Interviewer: A lysine on a helix of the target, a lactoylglutathione lyase-like lyase from Pseudomonas, meets this 93-residue minibinder through both packing and charge.

The target is: MIGYVMIGSNDIKKSRRFYDPLMKFLGAAPKATASDERVAYVPAGGSPVLALTRPYNGEPASAGNGTMIALPVASRSLVEEAYALVLSLGAVDDGAPGVRSDGVNSFYSCYFRDTVGNKLCICHFG

The starting binder is: SEDEKYEEFSEAMEELRKEEKKEAEKVLDKVDNGEEIDPEEVAEKLEKTFKKYLKAAKKYYDDEDFDEEEAVKNFRNAFVKAFIIMVKRRRAQ

In silico complex, binder last:
């Protein structure tokens, strides 16, 4: 079970332009630190599920090659809504909504990169 | 205020999603009846509500680098693309 995912950011305010509306769509609200160097996204009554941070080591953040973050939604229609949302927020399209298989499971998903190159997926298992 | 600005942003986002859903339902009804669809025309109808969302978002982020013209352009292009995909999926049923 994954507790939460951390994404490095070189400009928290700009990253929030992308992630605040996406995470609101997914049901999580932002909680920023006083310094605005970190933001956690927290569902109502829950624990953080995704966070943005300036890298602790002081080096520039970069996308991790071969890493993808999949974010589930309750329907195929919501996958399509999320796709339109992230493209309007400046995401780079990396796969329009459609049925996919990994040889074992079948799901409905779209793929995109955020404004700094992190790969994400919005998916529905059904 | 940060809570108030977030609530305004959240409300504007929900209004936009509701209107997008309503327009999508109209489009799918037209598809089911074999009628023509103009995605640019549908995007134009939603642009007013998107600008209301954008106003709330700008207040919430308090961001001097926020390019409103580019955001509208991105919305229009993204919506048209997503709508075309939705129509193709419906026709394949």
């Amino acid at each position: 079970m994954i507790g939460y995912v951390m994404i490095g950011s070189n400009d928290i305010k700009k990253s929030r332009r992308f992630y605040d509306p996406l995470m609101k769509f997914l049901g999580a609200a932002p909680k920023a630190t006083a310094s605005d160097e970190r933001v956690a996204y927290v569902p109502a009554g829950g624990s953080p599920v995704l966070a943005l941070t300036r890298p602790y080591n002081g080096e520039p953040a970069s996308a991790g090659n071969g890493t993808m973050i999949a974010l589930p939604v309750a329907s195929r229609s919501l996958v399509e809504e999320a796709y339109a949302l992230v493209l309007s927020l400046g995401a780079v399209d990396d796969g329009a909504p459609g049925v996919r298989s990994d040889g074992v499971n079948s799901f409905y998903s779209c793929y995109f990169r955020d404004t700094v190159g992190n790969k994400l997926c919005i998916c529905h298992f059904g | 205020s940060e809570d108030e600005k977030y609530e305004e942003f959240s409300e504007a986002m929900e209004e936009l999603r509701k209107e997008e859903k309503k327009e999508a339902e109209k489009v799918l009804d037209k598809v089911d009846n074999g009628e023509e669809i103009d995605p640019e025309e549908v995007a134009e109808k939603l642009e007013k509500t998107f600008k209301k969302y954008l106003k709330a978002a700008k207040k919430y982020y308090d961001d001097e680098d926020f390019d409103e013209e580019e955001a509208v352009k991105n919305f229009r292009n993204a919506f048209v693309k997503a709508f075309i995909i939705m129509v193709k999926r419906r026709r394949a049923q």

What kind of evidence do we have?

Designer: Every structure and outcome here is a computed view of the interface, with nothing measured in a lab. Each round mutates the incumbent, the best binder so far.

Interviewer: Is D62E predicted to strengthen or weaken binding?

Designer: Predicted to weaken it. The loop aspartate only grazes target K13, and with glutamate the binder cannot be placed reliably. So faint a contact doesn't explain the loss.

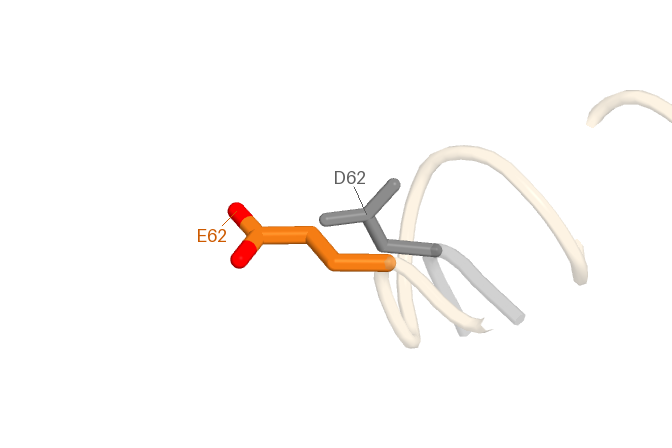
D62E in close-up, with the old side chain gray and the new one orange; target residues, blue when drawn, are out of range here. Dashes in these pictures mark polar contacts in a single prediction; some don't hold up in repeat predictions, and the text doesn't count them.

Interviewer: What's the verdict on F75A?

Designer: Favourable: predicted binding improves, making this the incumbent. Both side chains rest against target S88 from helix 3. The ring may be more bulk than that spot needs, though binder E20 now sits near the like-charged target E81.

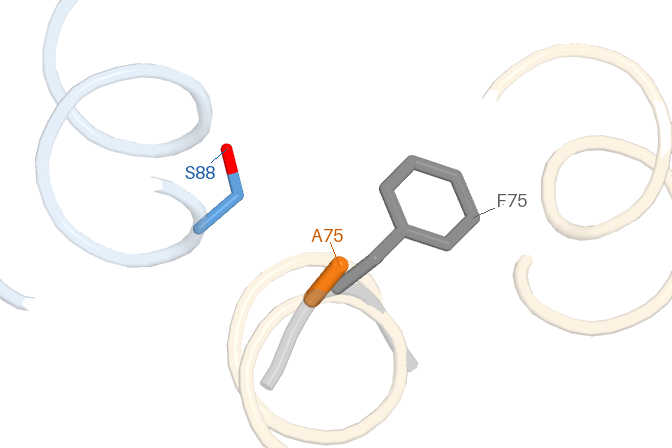
F75A beside target S88.

Interviewer: Does S10W disrupt association with the target?

Designer: No, modelled association is about the same, so serine stays. Tryptophan extends this helix 1 contact from target K24 to D20 and P21. Binder Y6, F9 and M13 lose some packing, perhaps cancelling the gain.

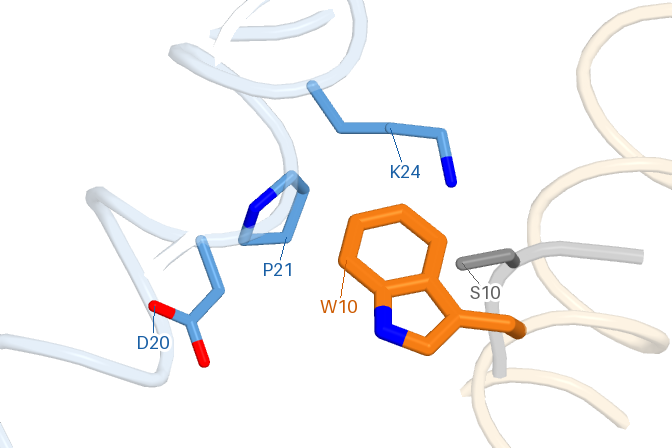
S10W with target D20, P21 and K24.

Interviewer: Should Y53W strengthen or weaken binding?

Designer: It's predicted to weaken it. The helix 2 tyrosine just brushes target P21 and L89, while tryptophan packs against them. Binder I85 loses target P97, so fitting the larger ring may disturb packing elsewhere.

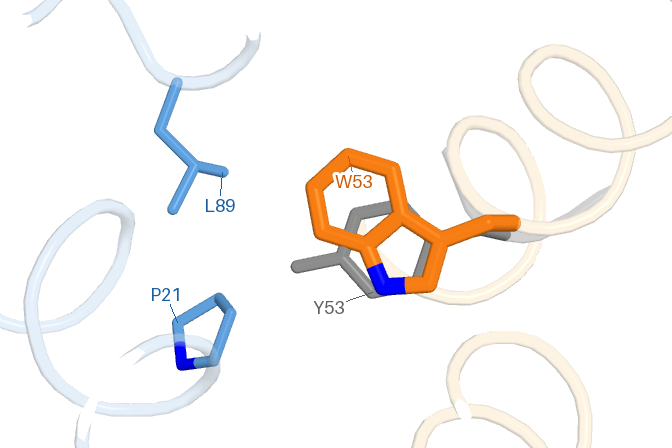
Y53W with target P21 and L89.

Interviewer: What's the verdict on D63N?

Designer: Very unfavourable, with far weaker predicted binding. The loop aspartate forms a salt bridge with target R17, and the asparagine variant has no dependable placement. Since the side chains are similar in size, the charge is probably what matters.

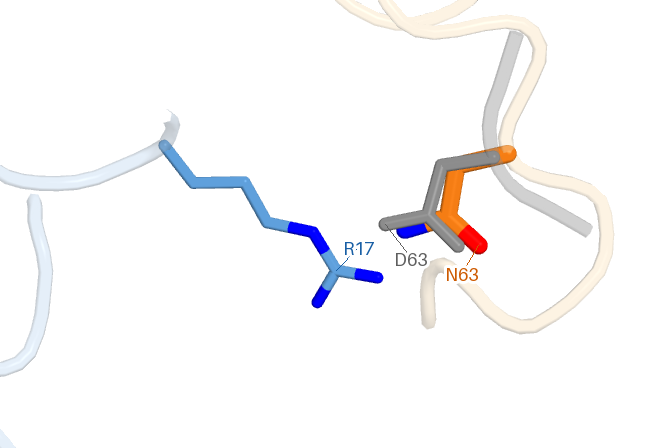
D63N laid onto the earlier design's pose, with target R17.

Interviewer: Does E20M disrupt association?

Designer: No, computed association hardly changes, and the incumbent stands. Methionine on helix 1 removes the like charge near target E81 and packs against A84. However, binder E14 loses its salt bridge to target K24 and binder M13 loses target F25, which may offset the relief.

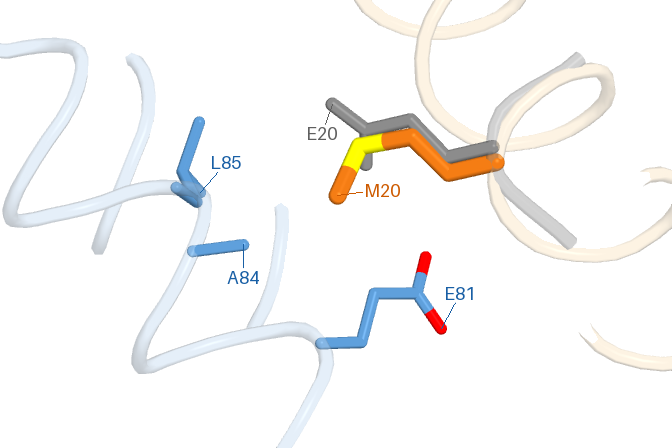
E20M with target E81, A84 and L85.

Interviewer: Is M13P expected to strengthen or weaken binding?

Designer: Expected to weaken it greatly. Methionine lies against target P21, K24 and F25, and with proline no convincing complex emerges. Proline lacks both that reach and the backbone amide hydrogen a helix needs, so packing and helix 1 itself may suffer.

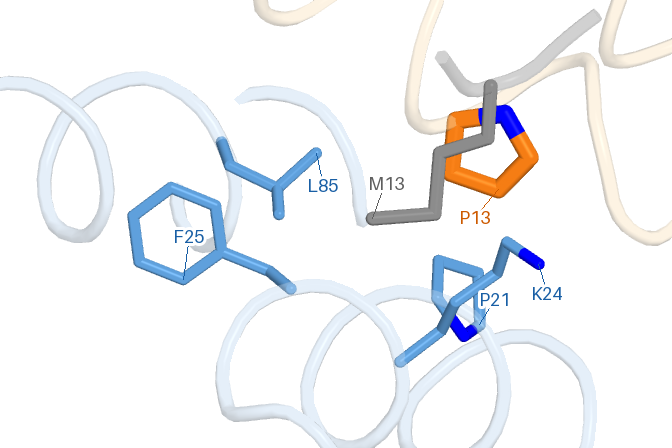
M13P with target P21, K24, F25 and L85.

Interviewer: How does Y61F fare?

Designer: Favourably: predicted binding improves, and it joins F75A in the incumbent. The helix 2 ring still packs against target R16, R17 and D20, but gives up hydrogen bonds to D20 and the R16 backbone. Those bonds may not have repaid the cost of taking the hydroxyl out of water.

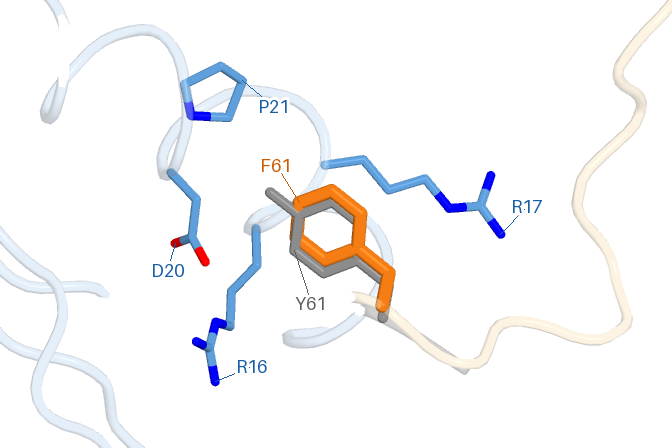
Y61F with target R16, R17, D20 and P21.

Interviewer: Does D62G disrupt association?

Designer: No, predicted association is essentially unaffected, so it isn't kept. The loop position trades a glancing touch on target K13 for one on target R17. Binder R89 moves from the target's P97 backbone to E80 and Y108, with no evident net benefit.

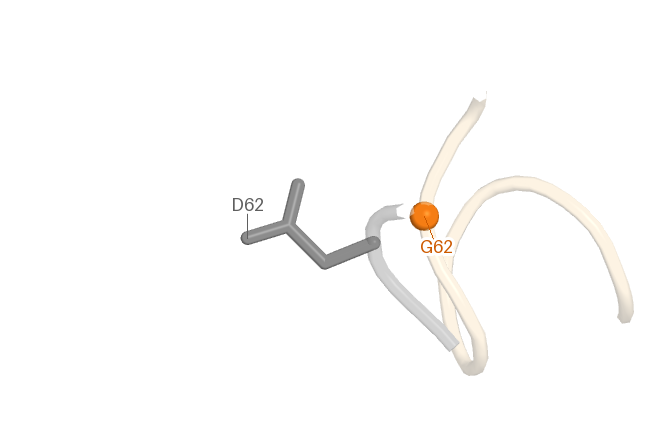
D62G, with no target residue near enough to draw.

Interviewer: Would D62T strengthen or weaken binding?

Designer: Neither; predicted binding stays about the same, and aspartate remains. Threonine loses the faint touch on target K13 and finds no lasting partner. With glycine also tolerated, the charge looks dispensable, and glutamate's problem may be its length.

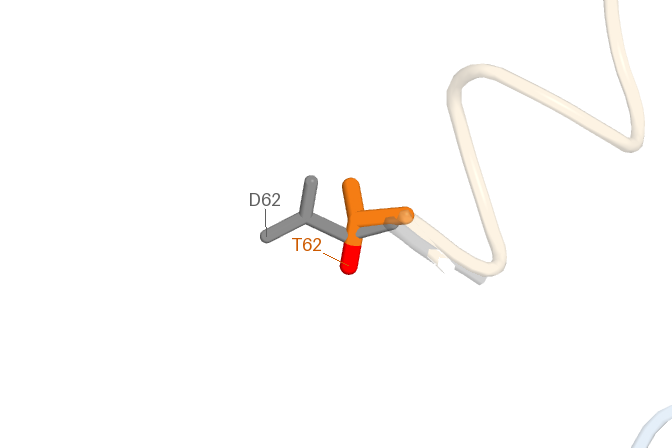
D62T, with no target residue near enough to draw.

Interviewer: What's the verdict on R89I?

Designer: Neutral. Modelled binding is about level, so arginine stays. On helix 3, a hydrogen bond to the backbone of target P97 gives way to packing against that proline, apparently an even trade.

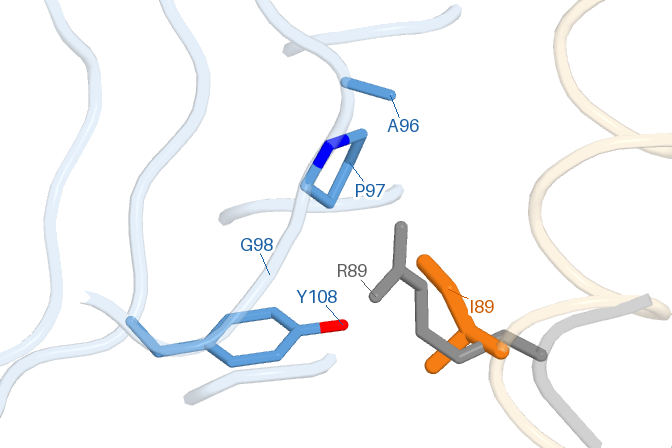
R89I with target A96, P97, G98 and Y108.

Interviewer: Does E14D disrupt association?

Designer: No, it's predicted to promote association greatly, and it enters the incumbent. Either acid forms a salt bridge with target K24. With the shorter one, binder S10 also hydrogen-bonds to that lysine, binder M13 reaches target L85, and binder F61 reaches target P21. Helix 3 sheds some contacts, but I infer that helix 1 seats more snugly.

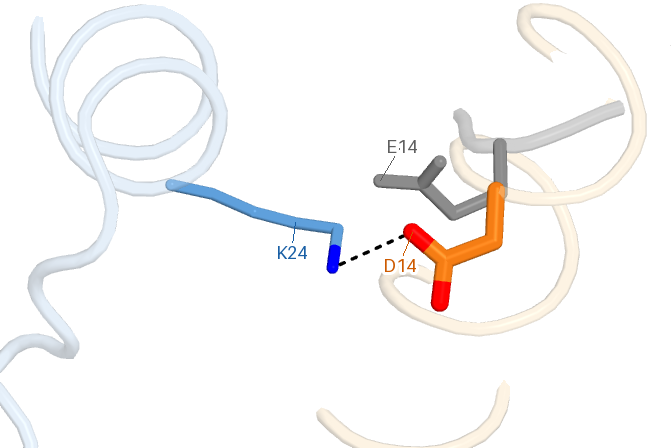
E14D beside target K24.

Interviewer: Is S10T predicted to strengthen or weaken binding?

Designer: Predicted to weaken it. Threonine keeps the packing against target K24 but loses serine's hydrogen bond, perhaps because branching restricts where its hydroxyl points. Tryptophan was tolerated here, but in a design that had no such bond to lose.

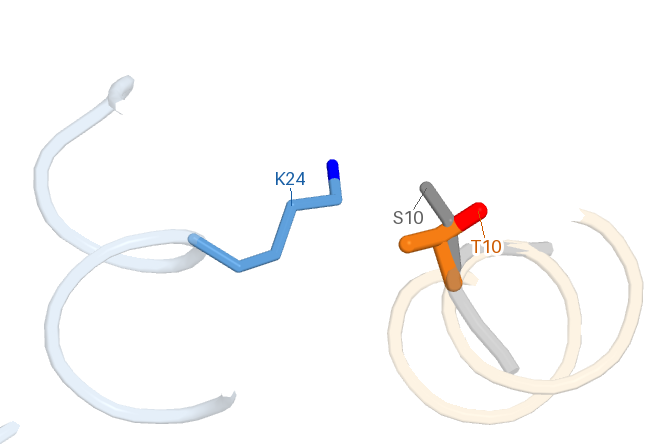
S10T beside target K24.

Interviewer: What's the verdict on R89K?

Designer: Unfavourable, with weaker computed binding. In this incumbent, arginine lies against target R76 and Y108 and forms a salt bridge with E80. Lysine instead hydrogen-bonds to the target's P97 backbone, and binder I85 loses some packing. Positive charge alone doesn't seem to preserve the arrangement.

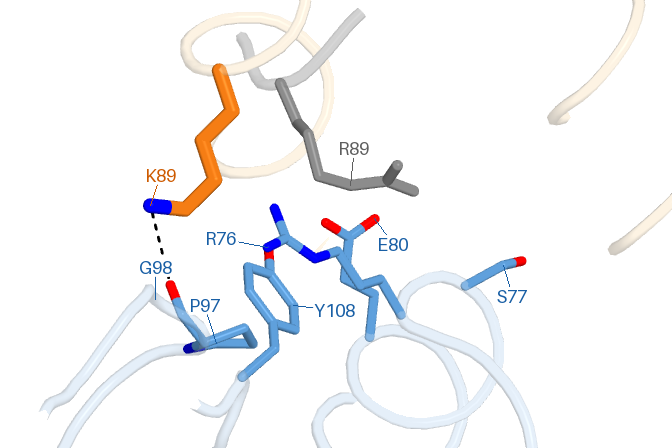
R89K with target R76, S77, E80, P97, G98 and Y108.

Interviewer: Does Y53V disrupt association?

Designer: Yes, modelled association suffers. Tyrosine only skims target P21, while valine holds no stable contact, and binder D62 and A82 lose target K13 and A84 respectively. With tryptophan also worse, tyrosine's size may suit a role supporting the binder's shape.

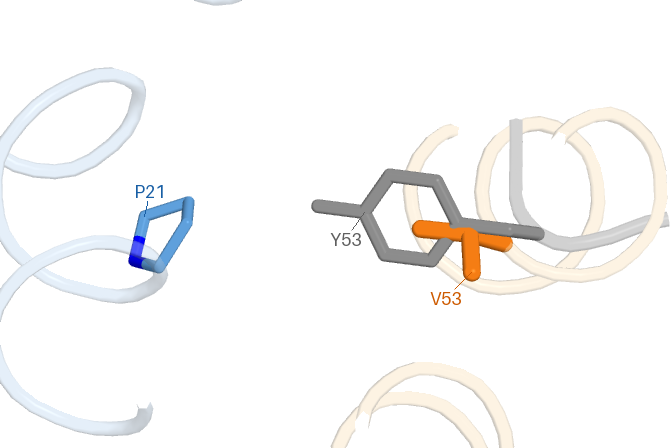
Y53V with target P21.

Interviewer: Should the binder mutation R17H strengthen or weaken binding?

Designer: Neither; predicted binding is much the same, and the incumbent stands. Arginine on helix 1 packs against target F25 and pairs with E81. Histidine drops that salt bridge, hydrogen-bonds to the target's P21 backbone and contacts P21, K24, F25 and L85. The binder shifts, exchanging contacts along the helix.

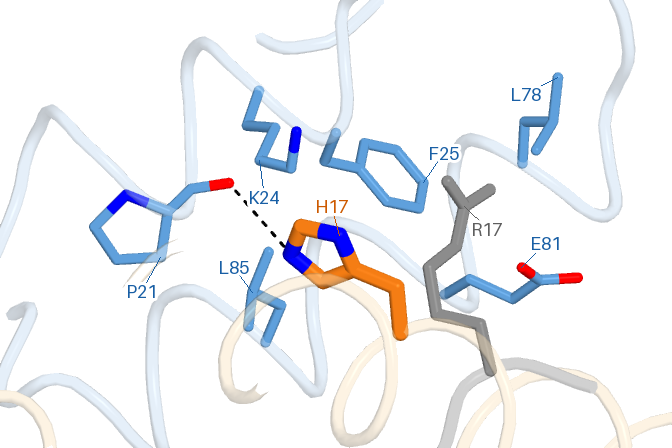
R17H with target P21, K24, F25, L78, E81 and L85.

Interviewer: How does Y60W fare?

Designer: Very unfavourably, with far weaker predicted binding. The helix 2 tyrosine hydrogen-bonds to target R16 and D20. Tryptophan keeps the D20 bond and touches target P30, but loses R16, and the neighbouring binder loop loses contacts too. A hydroxyl can both donate and accept hydrogen bonds while tryptophan's ring NH only donates, which may explain the loss.

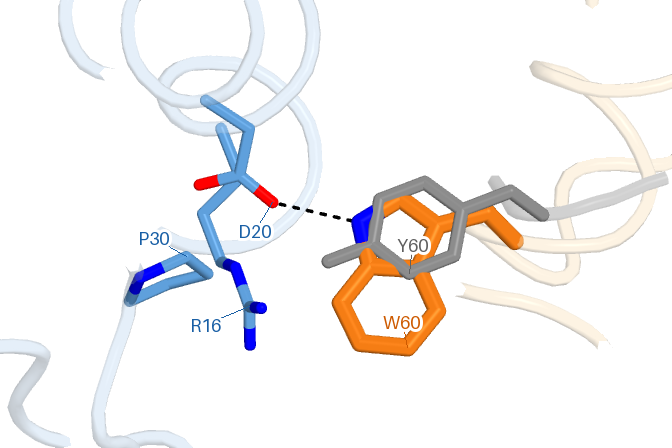
Y60W with target R16, D20 and P30.

Interviewer: Which design comes out best overall?

Designer: The one carrying F75A, Y61F and E14D, predicted to bind far better than the start, with a confidently modelled interface.

Its sequence is: SEDEKYEEFSEAMDELRKEEKKEAEKVLDKVDNGEEIDPEEVAEKLEKTFKKYLKAAKKYFDDEDFDEEEAVKNARNAFVKAFIIMVKRRRAQ

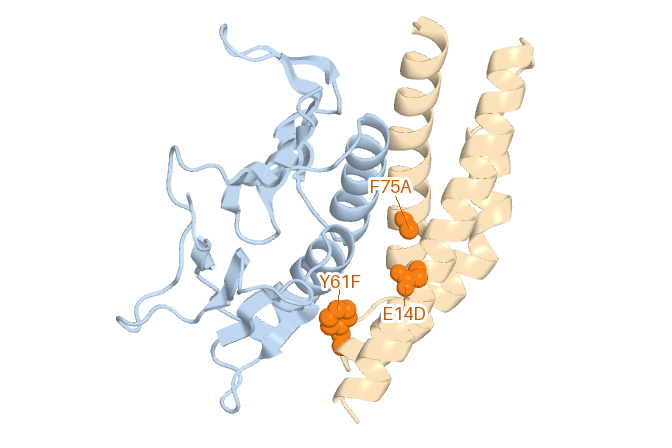
The final complex, with the target pale blue, the binder pale orange and the side chains changed by E14D, Y61F and F75A as orange spheres.

Interviewer: So what does this target want from a binder?

Designer: The predictions favour surrounding target K24 with a short acid at binder position 14, serine at 10 and methionine at 13, which also covers target P21, F25 and L85. Around target R16, R17 and D20, they favour a hydrogen-bonding tyrosine at binder position 60, a plain aromatic ring at 61 and a negative charge at 63.

On helix 3, they prefer alanine to phenylalanine at 75 and arginine to lysine at 89, though isoleucine was tolerated there earlier. Binder A78, A82 and I85 supply packing and binder K81 pairs with target D93, but those positions are untested.

The predictions argue against proline at 13, glutamate at 62, threonine at 10, tryptophan at 60 and resizing the tyrosine at 53. Extra contacts alone earn little: every retained mutation makes a side chain smaller while initially keeping its main packing or charge partner.